# Shaping a Minibinder Against a CENP-V/GFA Domain

The target is a CENP-V/GFA domain-containing protein from the fungal family Elsinoaceae.

Target sequence, possibly one domain of the protein: MSDTQSSDETVTGSCLCKAVTYKATGTPMIKTICHCYNCRKASGGPMQGSSVYLKQQVAITGDSALKTYSDPATDSATPFNRLFCTGCGSQMFGWSPLAERMMGQQILAVNTGTLDREFVNAWTPTNEQYCETKGCWVPRLVGEEGMGRFKRSMMGDKAE

Starting binder, 64 residues with three helices: NMTKKEKKELKRIKKIALKVLEEKAAGKNGAVAGELVEKASKAVEEAKTPKEAKIAILSLVVNQ

Here is the predicted structure of the unmutated complex.
Amino acid sequence: MSDTQSSDETVTGSCLCKAVTYKATGTPMIKTICHCYNCRKASGGPMQGSSVYLKQQVAITGDSALKTYSDPATDSATPFNRLFCTGCGSQMFGWSPLAERMMGQQILAVNTGTLDREFVNAWTPTNEQYCETKGCWVPRLVGEEGMGRFKRSMMGDKAE
Amino acid sequence: NMTKKEKKELKRIKKIALKVLEEKAAGKNGAVAGELVEKASKAVEEAKTPKEAKIAILSLVVNQ
């Protein structure tokens, strides 16, 4: 099979209560783990994984159940919009108006924990962000053979 | 694998992204974001493909 990484590949996911479901088609631009405090507070976990797609790659069903929290307290001093299900609270997606202006395209970060079981269990990050604030008890998640680990944003100093 | 079309796309992405970053640096919160904007501008300028440029942009603003 010469096309084992077909752009037609599809993953699916949902919020906890299943009111919001989605289908993402093709390869995400990046797969990343973020250790920043905002992601930890938003998720309630020690980190947040996400796959970043062009918006057109993601088809959402039940989007009337989504609400946006627009967080202005970011390193870029630009809002980061976090979408969650109003029924169950699942943090589903994220996007940045600044990123969209810079790219000239709509984007959507899909939170890894919302992937359906067969996809979440196969998901692996290639990037780690904000490693400087990683909980000391969390092991290294992206090895030296990966794309990289960063002290802060992916453009910042690399983490050791 | 950089075609003529891809070179034109890269130039367009750089122009748009650098203009937006310049406006951000000049705005109300420019000093707060200054170091991030400076590093982002350098990464965008140094990108050699449209994909590299997009990744540079995303690394600035995804999950923060």

The target's site is rich in methionine. Met102 and Met103 adjoin a nonpolar patch of Met29, Ile30, Val52 and Ile107, while one loop supplies Met154 and Met155 and another the polar Asp75 and Ser76.

All structures and effects on binding are computed from modelled interfaces, not measured. Each round makes one swap in the running best, initially the starting binder.

## Round 1: L21H

L21H gives a poorer predicted binder. In helix 1, leucine rests against the target's Met102, whereas histidine finds no lasting partner. Binder Ala17 also loses that methionine, suggesting weakened nonpolar packing.

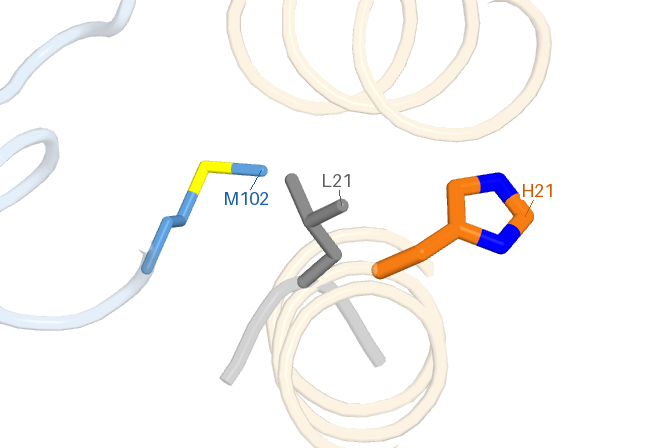
L21H beside target Met102, with the old side chain gray, the new one orange and the target blue. Dashes in these pictures mark polar contacts in a single prediction; the text counts only contacts that most of the models share.

## Round 2: N29D

N29D leaves predicted affinity about the same. Neither asparagine nor aspartate in this binder loop steadily touches the target, so the added charge probably has little to act on.

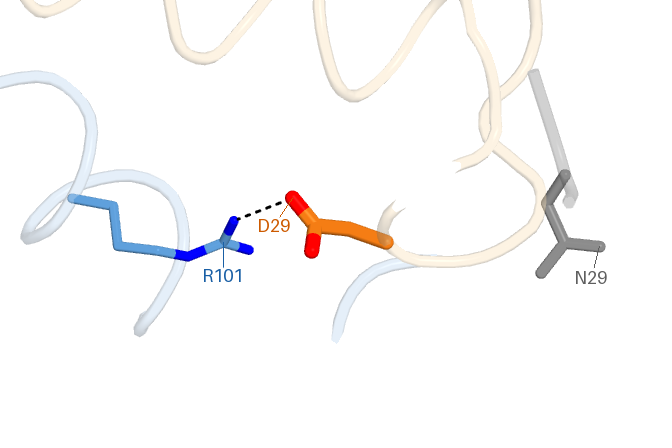
N29D with target Arg101, the old binder overlaid on the new pose.

## Round 3: I57M

I57M is computed to be strongly unfavorable. The helix 3 isoleucine lies against target Met102 and Met103. With flexible, unbranched methionine, the binder cannot be placed reliably, so its new contacts are unknown.

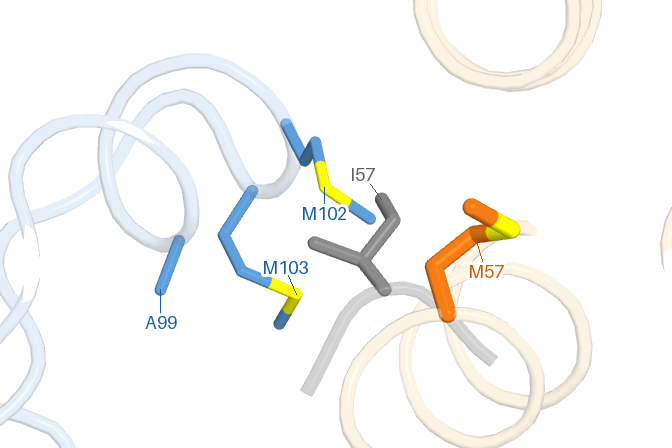
I57M with target Ala99, Met102 and Met103.

## Round 4: I16D

I16D is computed to be roughly neutral. In helix 1, isoleucine leans on target Met102, which aspartate only grazes. A new salt bridge between binder Lys39 and target Asp157 may offset the loss.

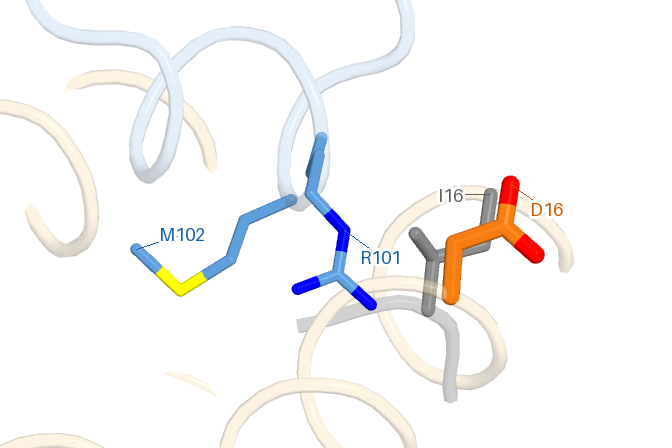
I16D with target Arg101 and Met102.

## Round 5: I57T

With I57T, predicted affinity is much lower, and the modelled arrangement is uncertain. Threonine keeps isoleucine's branching but is smaller and polar, presumably a poor match for target Met102 and Met103.

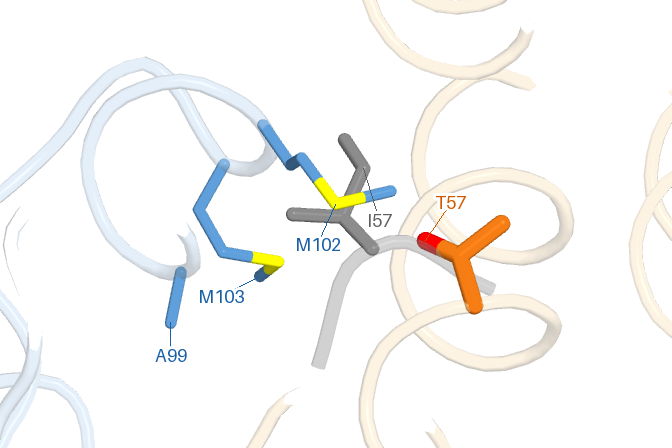
I57T with target Ala99, Met102 and Met103.

## Round 6: L21F

L21F is computed to be unfavorable. Like histidine, phenylalanine fails to keep leucine's contact with target Met102. Hydrophobicity alone therefore seems insufficient, and a flat ring may be unable to fit as leucine does.

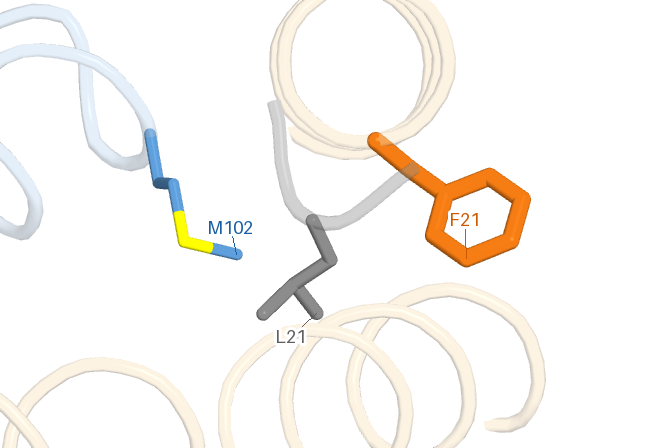
L21F beside target Met102.

## Round 7: A43T

Predicted affinity hardly changes with A43T. The helix 2 alanine only brushes target Met155, and threonine makes no persistent contact, so there is apparently little to lose.

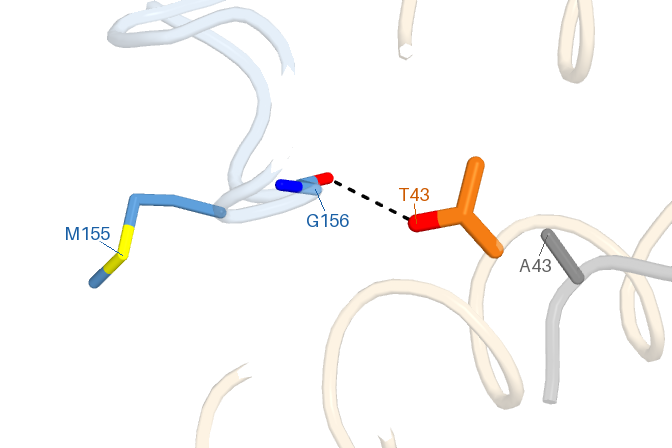
A43T with target Met155 and Gly156.

## Round 8: I57V

I57V yields a poorer predicted binder, though the drop is smaller than with methionine or threonine. Valine still reaches target Met102 and Met103. It shares isoleucine's nonpolar, branched character but, being a carbon shorter, probably fills the space less completely.

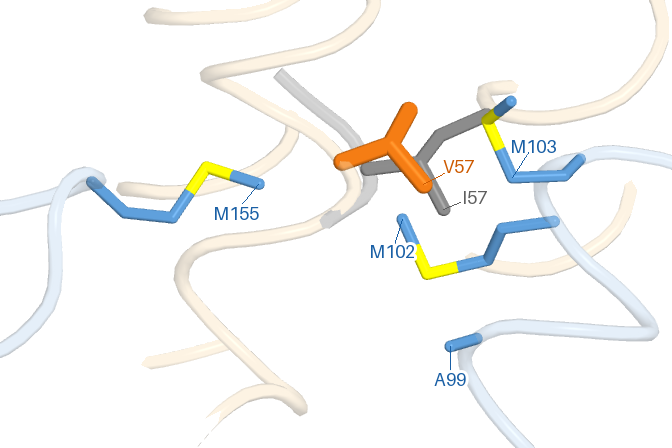
I57V with target Ala99, Met102, Met103 and Met155.

## Round 9: L58Y

Predicted affinity is lower with L58Y. From helix 3, leucine touches target Met29, Val52, Met103 and Ile107, of which tyrosine keeps only Val52 and Ile107. Its bulky, hydroxyl-tipped ring probably suits this nonpolar patch poorly. The starting binder remains the running best.

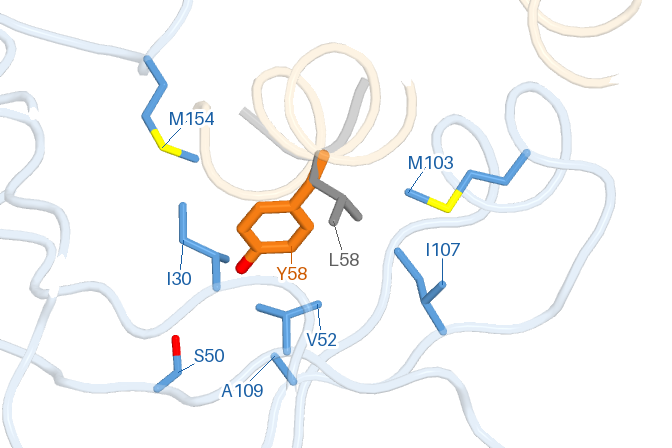
L58Y amid target residues including Val52, Met103 and Ile107.

## Round 10: S59K

S59K makes a much better predicted binder, which becomes the running best. The helix 3 serine touches target Met154 and hydrogen-bonds to the backbone of Met155. Lysine gives up that bond but stays against Met154, where its long hydrocarbon stem may offer more surface.

Elsewhere, binder Val20 gains target Leu98, binder Val32 gains target Asp75, and some other contacts lapse. A salt bridge also joins binder Glu23 to target Arg101, but it appears in poorer predicted binders too, so it is unlikely to explain the gain alone.

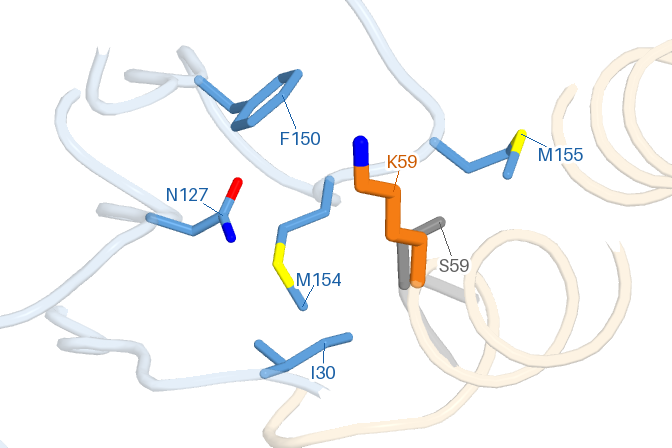
S59K with target Ile30, Asn127, Phe150, Met154 and Met155.

## Round 11: I57M

I57M, now made alongside binder Lys59, is again computed to be strongly unfavorable. Methionine keeps target Met102 and Met103 but loses Ala99, which isoleucine reaches in this design. Taken with threonine and valine, this suggests that the position depends on size, branching and nonpolar character together.

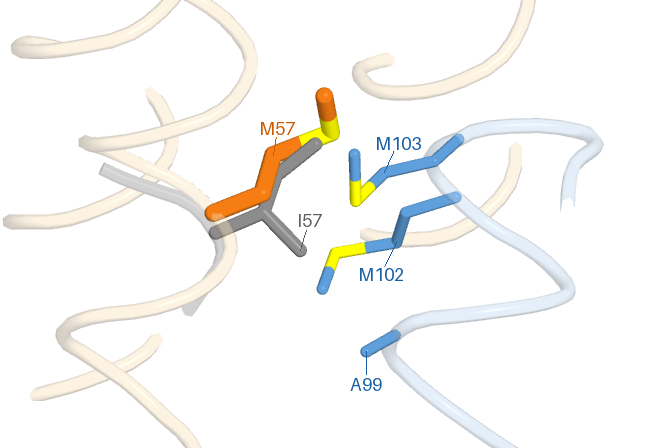
I57M with target Ala99, Met102 and Met103.

## Round 12: R12M

R12M produces a comparable predicted binder. The helix 1 arginine hydrogen-bonds to the backbone of target Met103, while methionine has no stable contact. The bond seems to be worth little, perhaps because water can replace it.

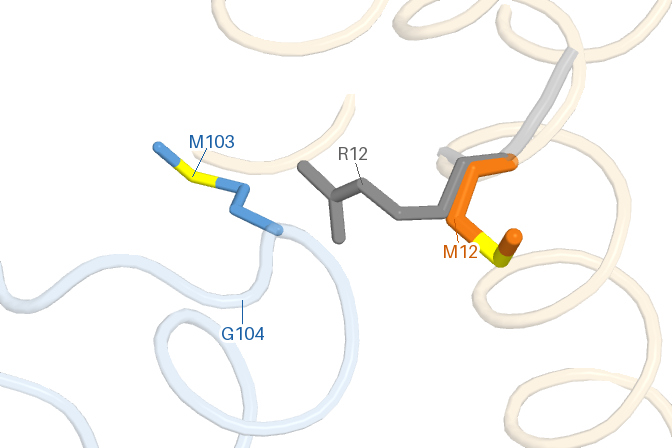
R12M with target Met103 and Gly104.

## Round 13: K59Q

Predicted affinity is far lower after K59Q. Glutamine retains the contact with target Met154, adds a hydrogen bond to Asn127 and bonds through its backbone to Gln129. However, the contacts that binder Val20 and Val32 gained with lysine disappear. Both serine and glutamine form hydrogen bonds here yet trail lysine, so its length or charge may matter more, although the contacts do not settle which.

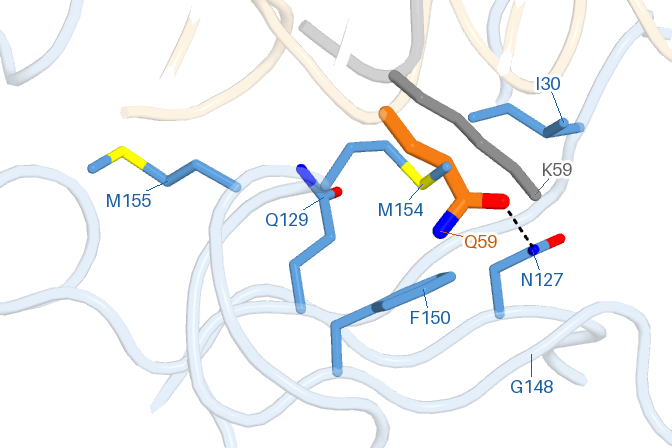
K59Q amid target residues including Asn127, Gln129 and Met154.

## Round 14: I55L

I55L is computed to make little difference and is not kept. In helix 3, isoleucine skims target Met29 and Ile30, and leucine meets both more fully. Why the closer packing brings no predicted gain is unclear.

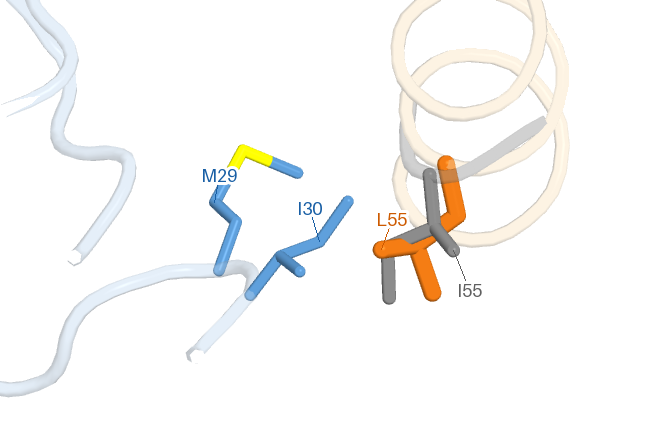
I55L with target Met29 and Ile30.

## Round 15: A40W

A40W gives a far poorer predicted binder. The helix 2 alanine sits against target Met155, whereas tryptophan meets Ser76 instead. Binder Val32 and Ala33 lose their respective contacts with target Asp75 and Ser76, suggesting that the large ring unsettles the helix.

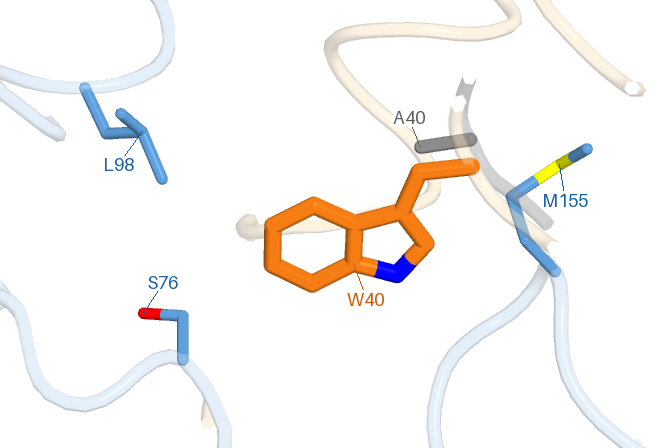
A40W with target Ser76, Leu98 and Met155.

## Round 16: K39R

K39R leaves predicted affinity essentially level, so lysine stays. Both side chains reach from helix 2 to touch target Met155 and form a salt bridge with Asp157. Arginine adds contact with target Gly156, but either positive residue appears to serve.

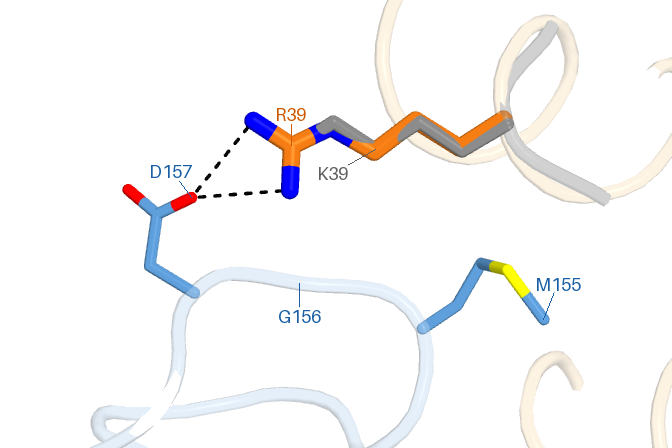
K39R with target Met155, Gly156 and Asp157.

## Round 17: L58I

L58I is computed to be favorable and joins the running best. Isoleucine keeps leucine's contacts with target Met29, Ile30, Val52 and Ile107 while releasing Met103. Nearby, binder Leu60 gains target Met155, binder Val61 regains target Leu98, and binder Val62 trades target Val52 and Met154 for Phe80. Branching closer to the backbone may reseat the end of helix 3 while covering the patch more fully than tyrosine does.

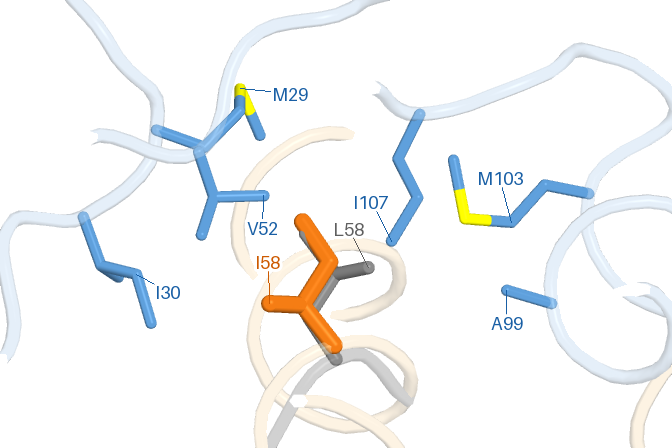
L58I with target Met29, Ile30, Val52, Ala99, Met103 and Ile107.

## The resulting design

The best design carries S59K and L58I. Its predicted affinity is much higher than the starting binder's, and its interface is modelled with confidence.

Final sequence: NMTKKEKKELKRIKKIALKVLEEKAAGKNGAVAGELVEKASKAVEEAKTPKEAKIAIIKLVVNQ

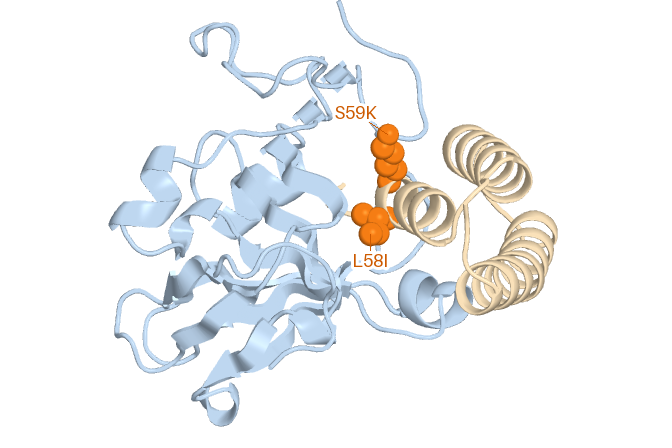
The final complex, with the target pale blue, the binder pale orange and the side chains from S59K and L58I as orange spheres.

## What this target wants from a binder

The predictions favor closely fitted aliphatic side chains against the target's methionines. On helix 3, they favor Ile57 against target Ala99, Met102 and Met103, Ile58 on the patch around target Val52, and Lys59 along target Met154 and Met155. Binder Leu21 supports these at target Met102, as does the small binder Ala40 at target Met155.

The binder's tail supplies modelled hydrogen bonds, from Asn63 to target Ser50 and from Gln64 to target Asn38 and Ser76, though no swap tests their worth. Binder positions 12, 16, 29, 39, 43 and 55 each tolerate the one replacement tried.

In the binder, the predictions disfavor the aromatic rings tried at 21, 40 and 58, methionine, threonine or valine at 57, and serine or glutamine at 59. Among the positions tested, side-chain fit appears to count for more than added hydrogen bonds.